Interviewer: The target is photoactive yellow protein: MEMIKFGQDDIENAMADMGDAQIDDLAFGAIQLDETGTILAYNAAEGELTGRSPQDVIGKNFFKDIAPCTDTEEFGGRFREGVANGDLNAMFEYVFDYQMQPTKVKVHMKRAITGDSYWIFVKRV

The starting nanobody, with both chains numbered sequentially, is: QVQLVESGGGLVQPGRSLRLSCAASGYTVSRRIMAWYRQAPGKQRELVASITGDGSTKYADSVKGRFTISRDNGKNTVYLQMNSLKPEDTAVYYCNVKGSPYWGQGTQVTVSS

Here is the predicted structure of the unmutated complex.
Amino acid sequence: MEMIKFGQDDIENAMADMGDAQIDDLAFGAIQLDETGTILAYNAAEGELTGRSPQDVIGKNFFKDIAPCTDTEEFGGRFREGVANGDLNAMFEYVFDYQMQPTKVKVHMKRAITGDSYWIFVKRV
Amino acid sequence: QVQLVESGGGLVQPGRSLRLSCAASGYTVSRRIMAWYRQAPGKQRELVASITGDGSTKYADSVKGRFTISRDNGKNTVYLQMNSLKPEDTAVYYCNVKGSPYWGQGTQVTVSS
């Protein structure tokens, strides 16, 4: 498997055929959401960053249940706008702090190839 | 390669039951939300039921109380028990790993007197 880098241009294509084991091998966090924020996938790197088990969060709502610190215009608002426009590709910095040590991260939001789901990639800065 | 293979469809009379199966290979589904969709002729595909890895379920209003989704992670398989079938349940039923491009080819369910 080629090394996949945070923020690479074609990351949604690279993700399309990956199973959970391959996604867990990424050096950065990867979260897949549906249009309402329901978690469809959540990798090991994100779990280590946030102290959460991937098994425990899939099916829960990212903004309401798992990361309410992201239910802001700067994060959740960007996500919702991208969903409404049918096109999401945003990169910005954020601080995750819900039930964890406050951690500054770089976030890359990208619409998935399937079109009805969205990736959130996360790395520490 | 990933394959999802649906089975268990058929022609049945109203009020009868069918049980659909979706067997996955090349992909371990135990951690994923699995879903059944259906598409009737001339209509858009609609979500029928979904189930999380830990067994939490959701259903379309039109099938609540009649359909039950379940999973057997040891067999990498998802089921749809369809009771009290009605003519409006006639459709091709598809299995999907939510958030992935992986779909089965579908199994036809026809409910007719």

Designer: Every structure and binding effect here is predicted by computation, not measured in a laboratory.

Interviewer: What does K98W do in the binder's CDR3, where lysine grazes target L40?

Designer: It is predicted to weaken binding sharply. No reliable pose emerges, perhaps because tryptophan is too bulky beside this strand.

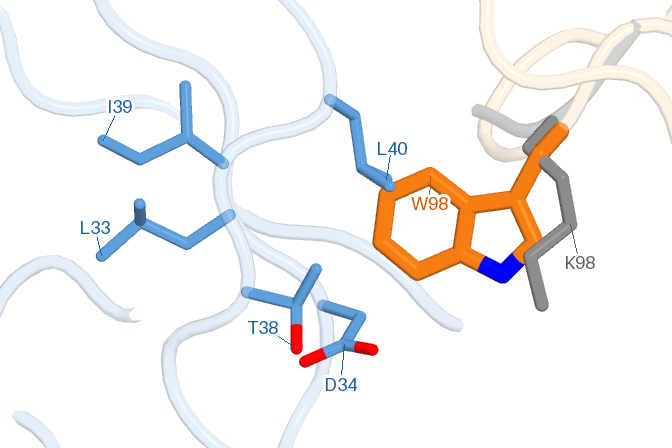
K98W, with the old side chain gray, the new one orange, and target residues including I39 and L40 blue. The close-ups each come from a single predicted structure, whose polar contacts are dashed; the text goes by what most predictions agree on, which may be fewer bonds.

Interviewer: And T28A in CDR1? The threonine only brushes target D20.

Designer: The variant ties in silico. Alanine brushes D20 too, suggesting that threonine's hydroxyl adds little.

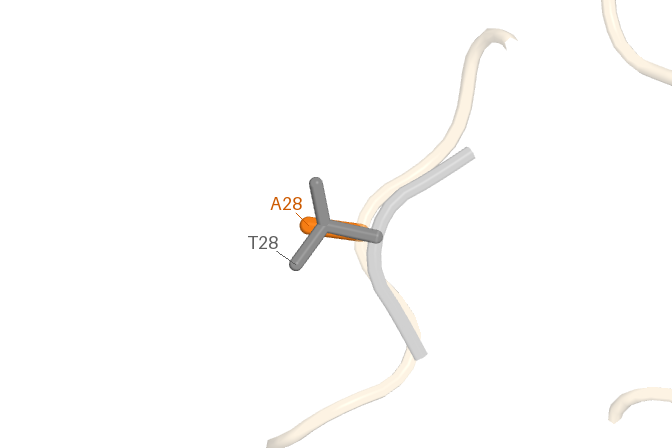
T28A, with no target residue close enough to draw.

Interviewer: CDR1's R31 forms salt bridges with target D20 and D24 and rests against D20, Q55 and I58. What about R31T?

Designer: Predicted binding hardly changes. The pose shifts, leaving threonine just skimming I58. Binder Y27 gains a hydrogen bond to target D20, which may offset the lost bridges.

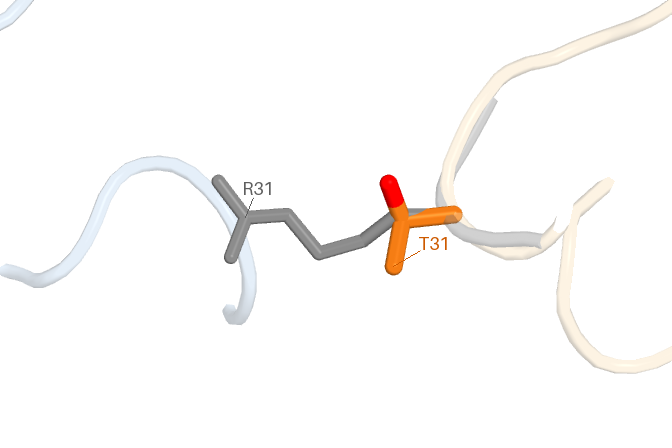
R31T, with no target residue near enough to show.

Interviewer: How does K98Y fare, replacing the lysine at the edge of target L40?

Designer: It outperforms the start in silico and becomes the incumbent. Tyrosine packs against L40, and a single ring plausibly covers that hydrophobic side chain without tryptophan's bulk. CDR1 also resettles: the backbones of G26 and T28 hydrogen-bond to target D20, while R31 leaves D20 and bonds to the backbone of target Y42.

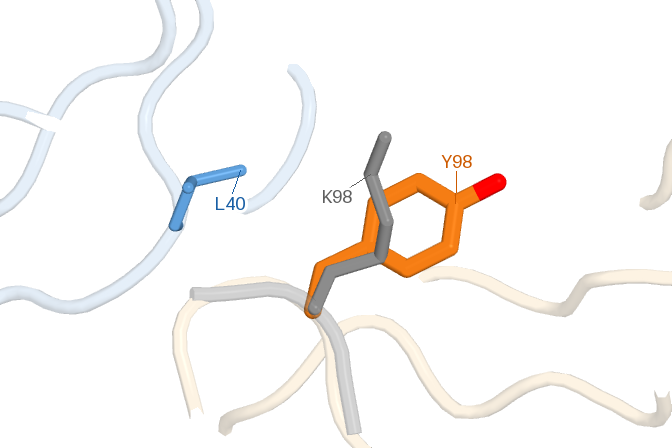
K98Y beside target L40.

Interviewer: Binder T28 now holds target D20 through its backbone. What happens with T28I?

Designer: Binding is predicted to strengthen, so this swap joins K98Y. Isoleucine keeps the backbone bond and also lies against D20, probably supplying a snugger fit. Binder R31 gains contact with target P54, though binder Y102 loses a bond to target A16.

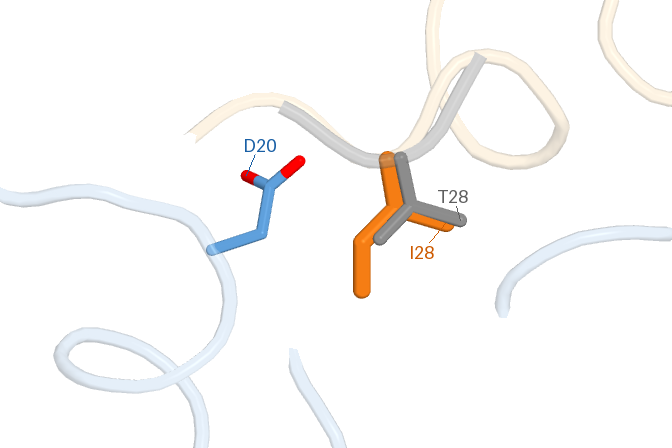
T28I beside target D20.

Interviewer: In CDR2, G53 is in faint contact with target Q55 and I58. What of G53L?

Designer: It is about as likely to bind as the incumbent, by the model, and is not kept. Leucine nestles against both residues, but binder R31 loses its packing on Q55, so the gain may cancel out.

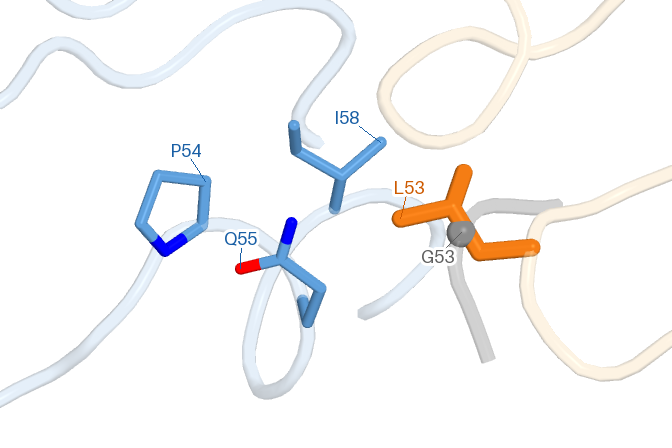
G53L with target P54, Q55 and I58.

Interviewer: And R31I? The arginine pairs with target D24, bonds to Y42's backbone and leans on P54 and Q55.

Designer: It draws level in silico, so arginine stays. Isoleucine retains only the packing on P54 and Q55. As with threonine, the polar links seem dispensable.

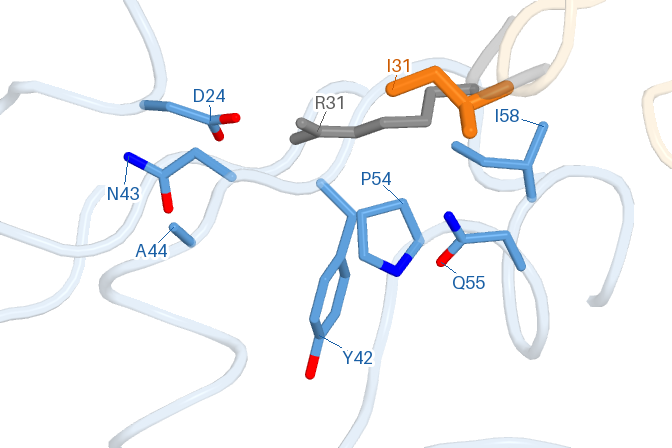
R31I among target residues including D24, Y42, P54 and Q55.

Interviewer: CDR2's D54 scarcely reaches target Q55. What does D54A do?

Designer: The variant is far less likely to bind, by the model. Alanine brushes target Q55 and D56, and such light contacts don't explain the drop.

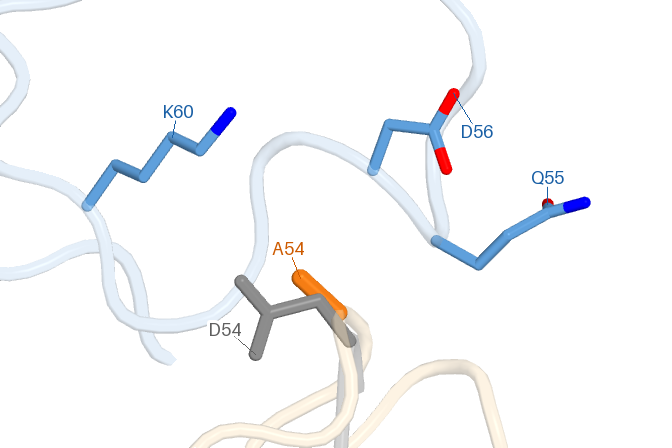
D54A with target Q55, D56 and K60.

Interviewer: What about R31W, replacing the arginine that touches target D24, Y42, P54 and Q55?

Designer: It underperforms badly in silico, with no dependable pose. Since threonine and isoleucine are tolerated, the rigid double ring is a likelier culprit than the missing charge.

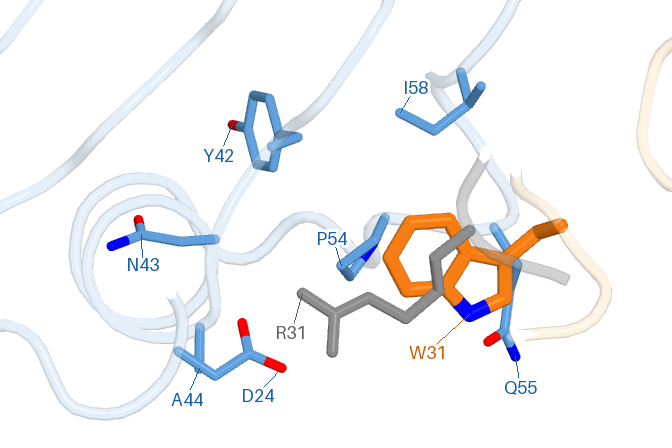
R31W amid target residues including D24, Y42, P54 and Q55.

Interviewer: CDR1's I33 sits against target G59. How does I33T turn out?

Designer: It is predicted to weaken binding greatly, and the model cannot place the binder with confidence. A smaller, more polar side chain may cover this patch poorly.

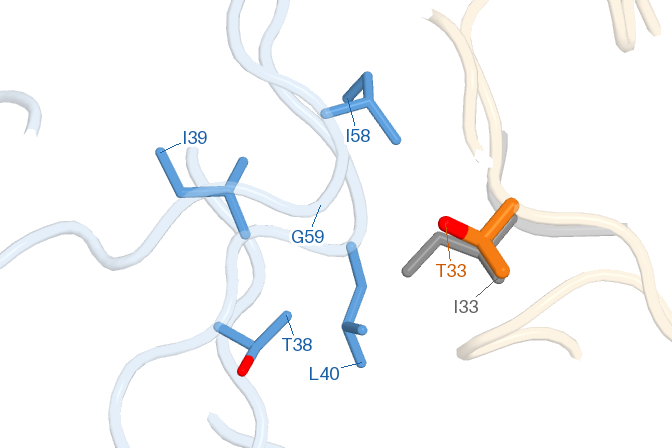
I33T with target residues including L40, I58 and G59.

Interviewer: Binder I28 both packs against target D20 and bonds to it through the backbone. What about I28K?

Designer: It falls far short of the incumbent in silico. The backbone bond survives, but lysine loses the packing and forms no salt bridge with D20. Binder D54 pairs with target K60, while binder G99 and Y102 lose bonds to target Q32 and D17. Fit appears to matter more at 28 than opposite charge.

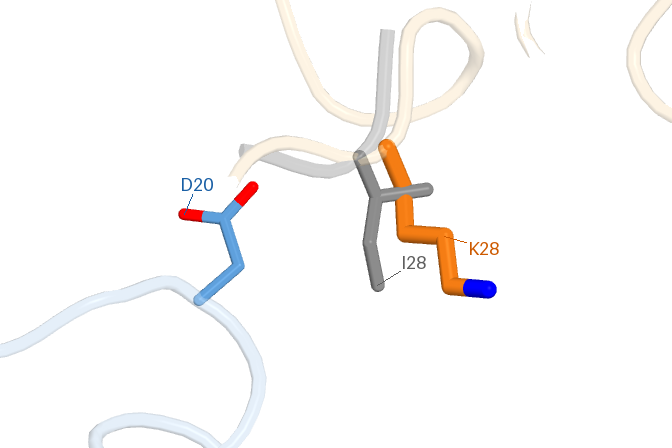
I28K beside target D20.

Interviewer: In CDR3, G99's backbone hydrogen-bonds to target Q32. What does G99L bring?

Designer: A much lower likelihood of binding, by the model, and no credible pose. Leucine may crowd the target's strands, or the loop may need glycine's flexibility.

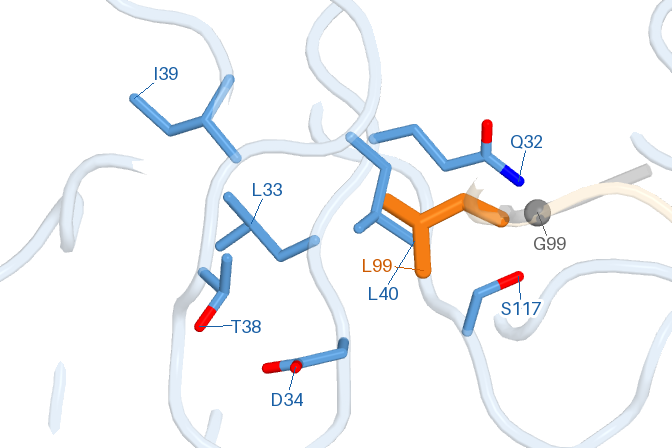
G99L with target residues including Q32, L40 and S117.

Interviewer: CDR1's Y27 lightly touches target D20. And Y27R?

Designer: Predicted binding is essentially unchanged, so tyrosine stays. Arginine forms a salt bridge with D20 and bonds to target M18's backbone, while binder S30 and R32 bond to target Q55 and Q32. Binder G99 and Y102 lose their bonds to the target, however, which may balance the gains.

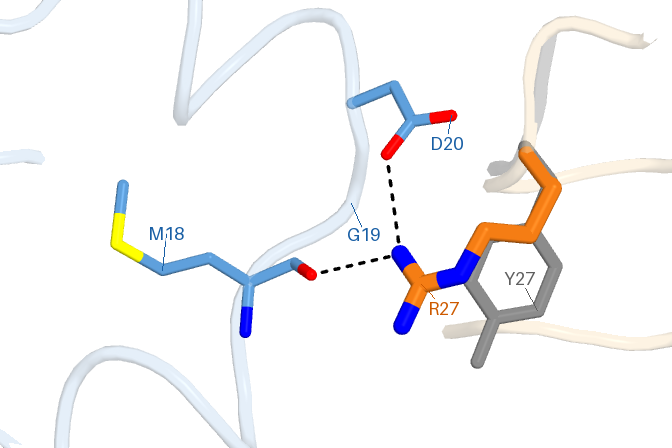
Y27R with target M18, G19 and D20.

Interviewer: What happens when I28G removes the side chain lying against target D20?

Designer: Binding is predicted to weaken substantially. The backbone bond persists, but the packing goes, as do the bonds from binder G99 and Y102. New contacts with target G19, A41 and G59 evidently don't compensate. Glycine may also loosen CDR1.

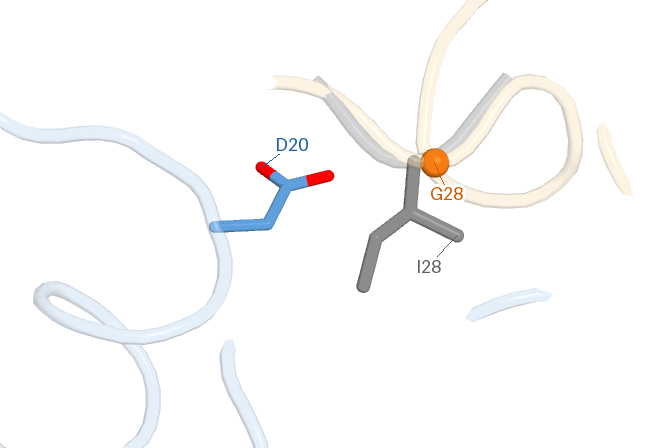
I28G beside target D20.

Interviewer: CDR1's R32 forms a salt bridge with target D20. How does R32S do?

Designer: It underperforms heavily in silico and yields no trustworthy pose. Serine has neither the reach nor the charge for that bridge, which may anchor the loop.

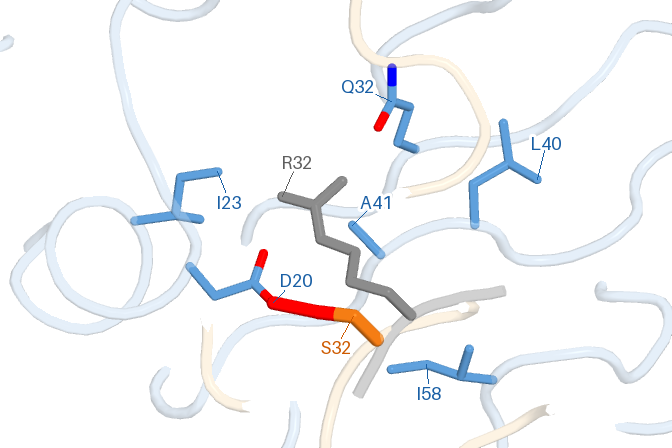
R32S with target residues including D20, I23 and Q32.

Interviewer: CDR3's Y102 hydrogen-bonds to target D17. What about Y102N?

Designer: The variant is more likely to bind, by the model, and takes over as incumbent. Asparagine bonds to target A16's backbone instead, and the backbone of binder Q1, in the framework, gains a bond to target Q22. A compact polar side chain may let this edge settle more comfortably.

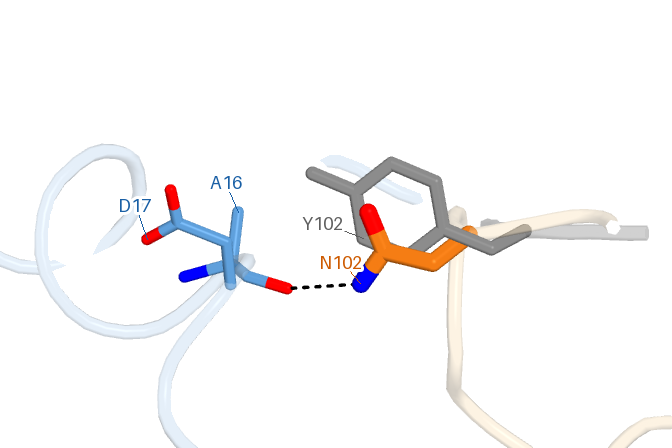
Y102N with target A16 and D17.

Interviewer: And R32M, at the arginine paired with target D20?

Designer: It is predicted to weaken binding severely, with no convincing pose. Methionine is long but uncharged, so together with serine it suggests that arginine's charged tip is what counts.

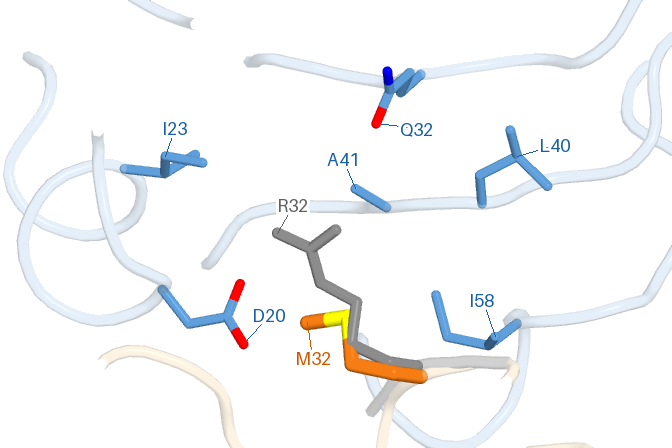
R32M with target residues including D20, I23 and Q32.

Interviewer: What does Y27F do to the binder tyrosine that skims target D20?

Designer: It underperforms the incumbent in silico. Phenylalanine still skims D20, but binder Q1, G99 and P101 lose contacts with target Q22, Q32 and I113, despite gains at binder S30, R32 and I33. With arginine tolerated, a polar tip may help at 27, though the local contacts don't show why.

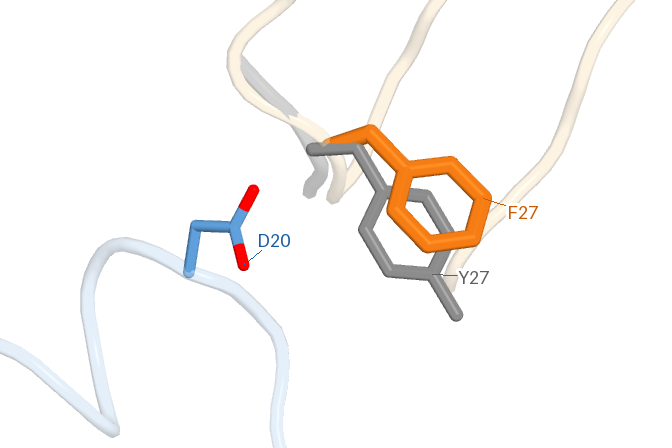
Y27F beside target D20.

Interviewer: Which design comes out best overall?

Designer: The one carrying T28I/K98Y/Y102N. It has a confidently predicted interface and is far more likely to bind than the start, by the model. Its sequence is: QVQLVESGGGLVQPGRSLRLSCAASGYIVSRRIMAWYRQAPGKQRELVASITGDGSTKYADSVKGRFTISRDNGKNTVYLQMNSLKPEDTAVYYCNVYGSPNWGQGTQVTVSS

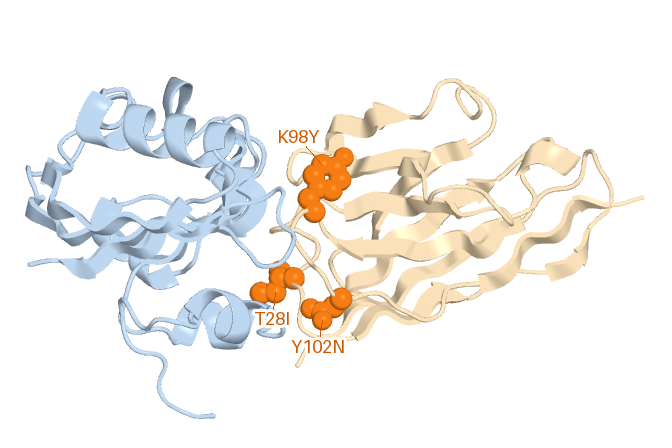
The final complex, with the target pale blue, the binder pale orange and the changed side chains as orange spheres.

Interviewer: So what does this target want from a binder?

Designer: The predictions favor a CDR1 gathered around target D20, with backbone bonds from G26 and I28, isoleucine's packing at 28, and arginine's salt bridge from 32. In CDR3 they favor tyrosine at 98 against target L40, glycine at 99 bonding to target Q32, and a small polar asparagine at 102 for target A16's backbone. Binder P101 rests against target A16, I113 and T114, though no swap tests it.

Binder I33 and D54 are best retained despite their sparse contacts. There is more freedom at 53, which accepts leucine, at 31, which accepts threonine or isoleucine, and at 27, which accepts arginine. The predictions disfavor tryptophan at 31 or 98, leucine at 99, lysine or glycine at 28, phenylalanine at 27, and an uncharged residue at 32.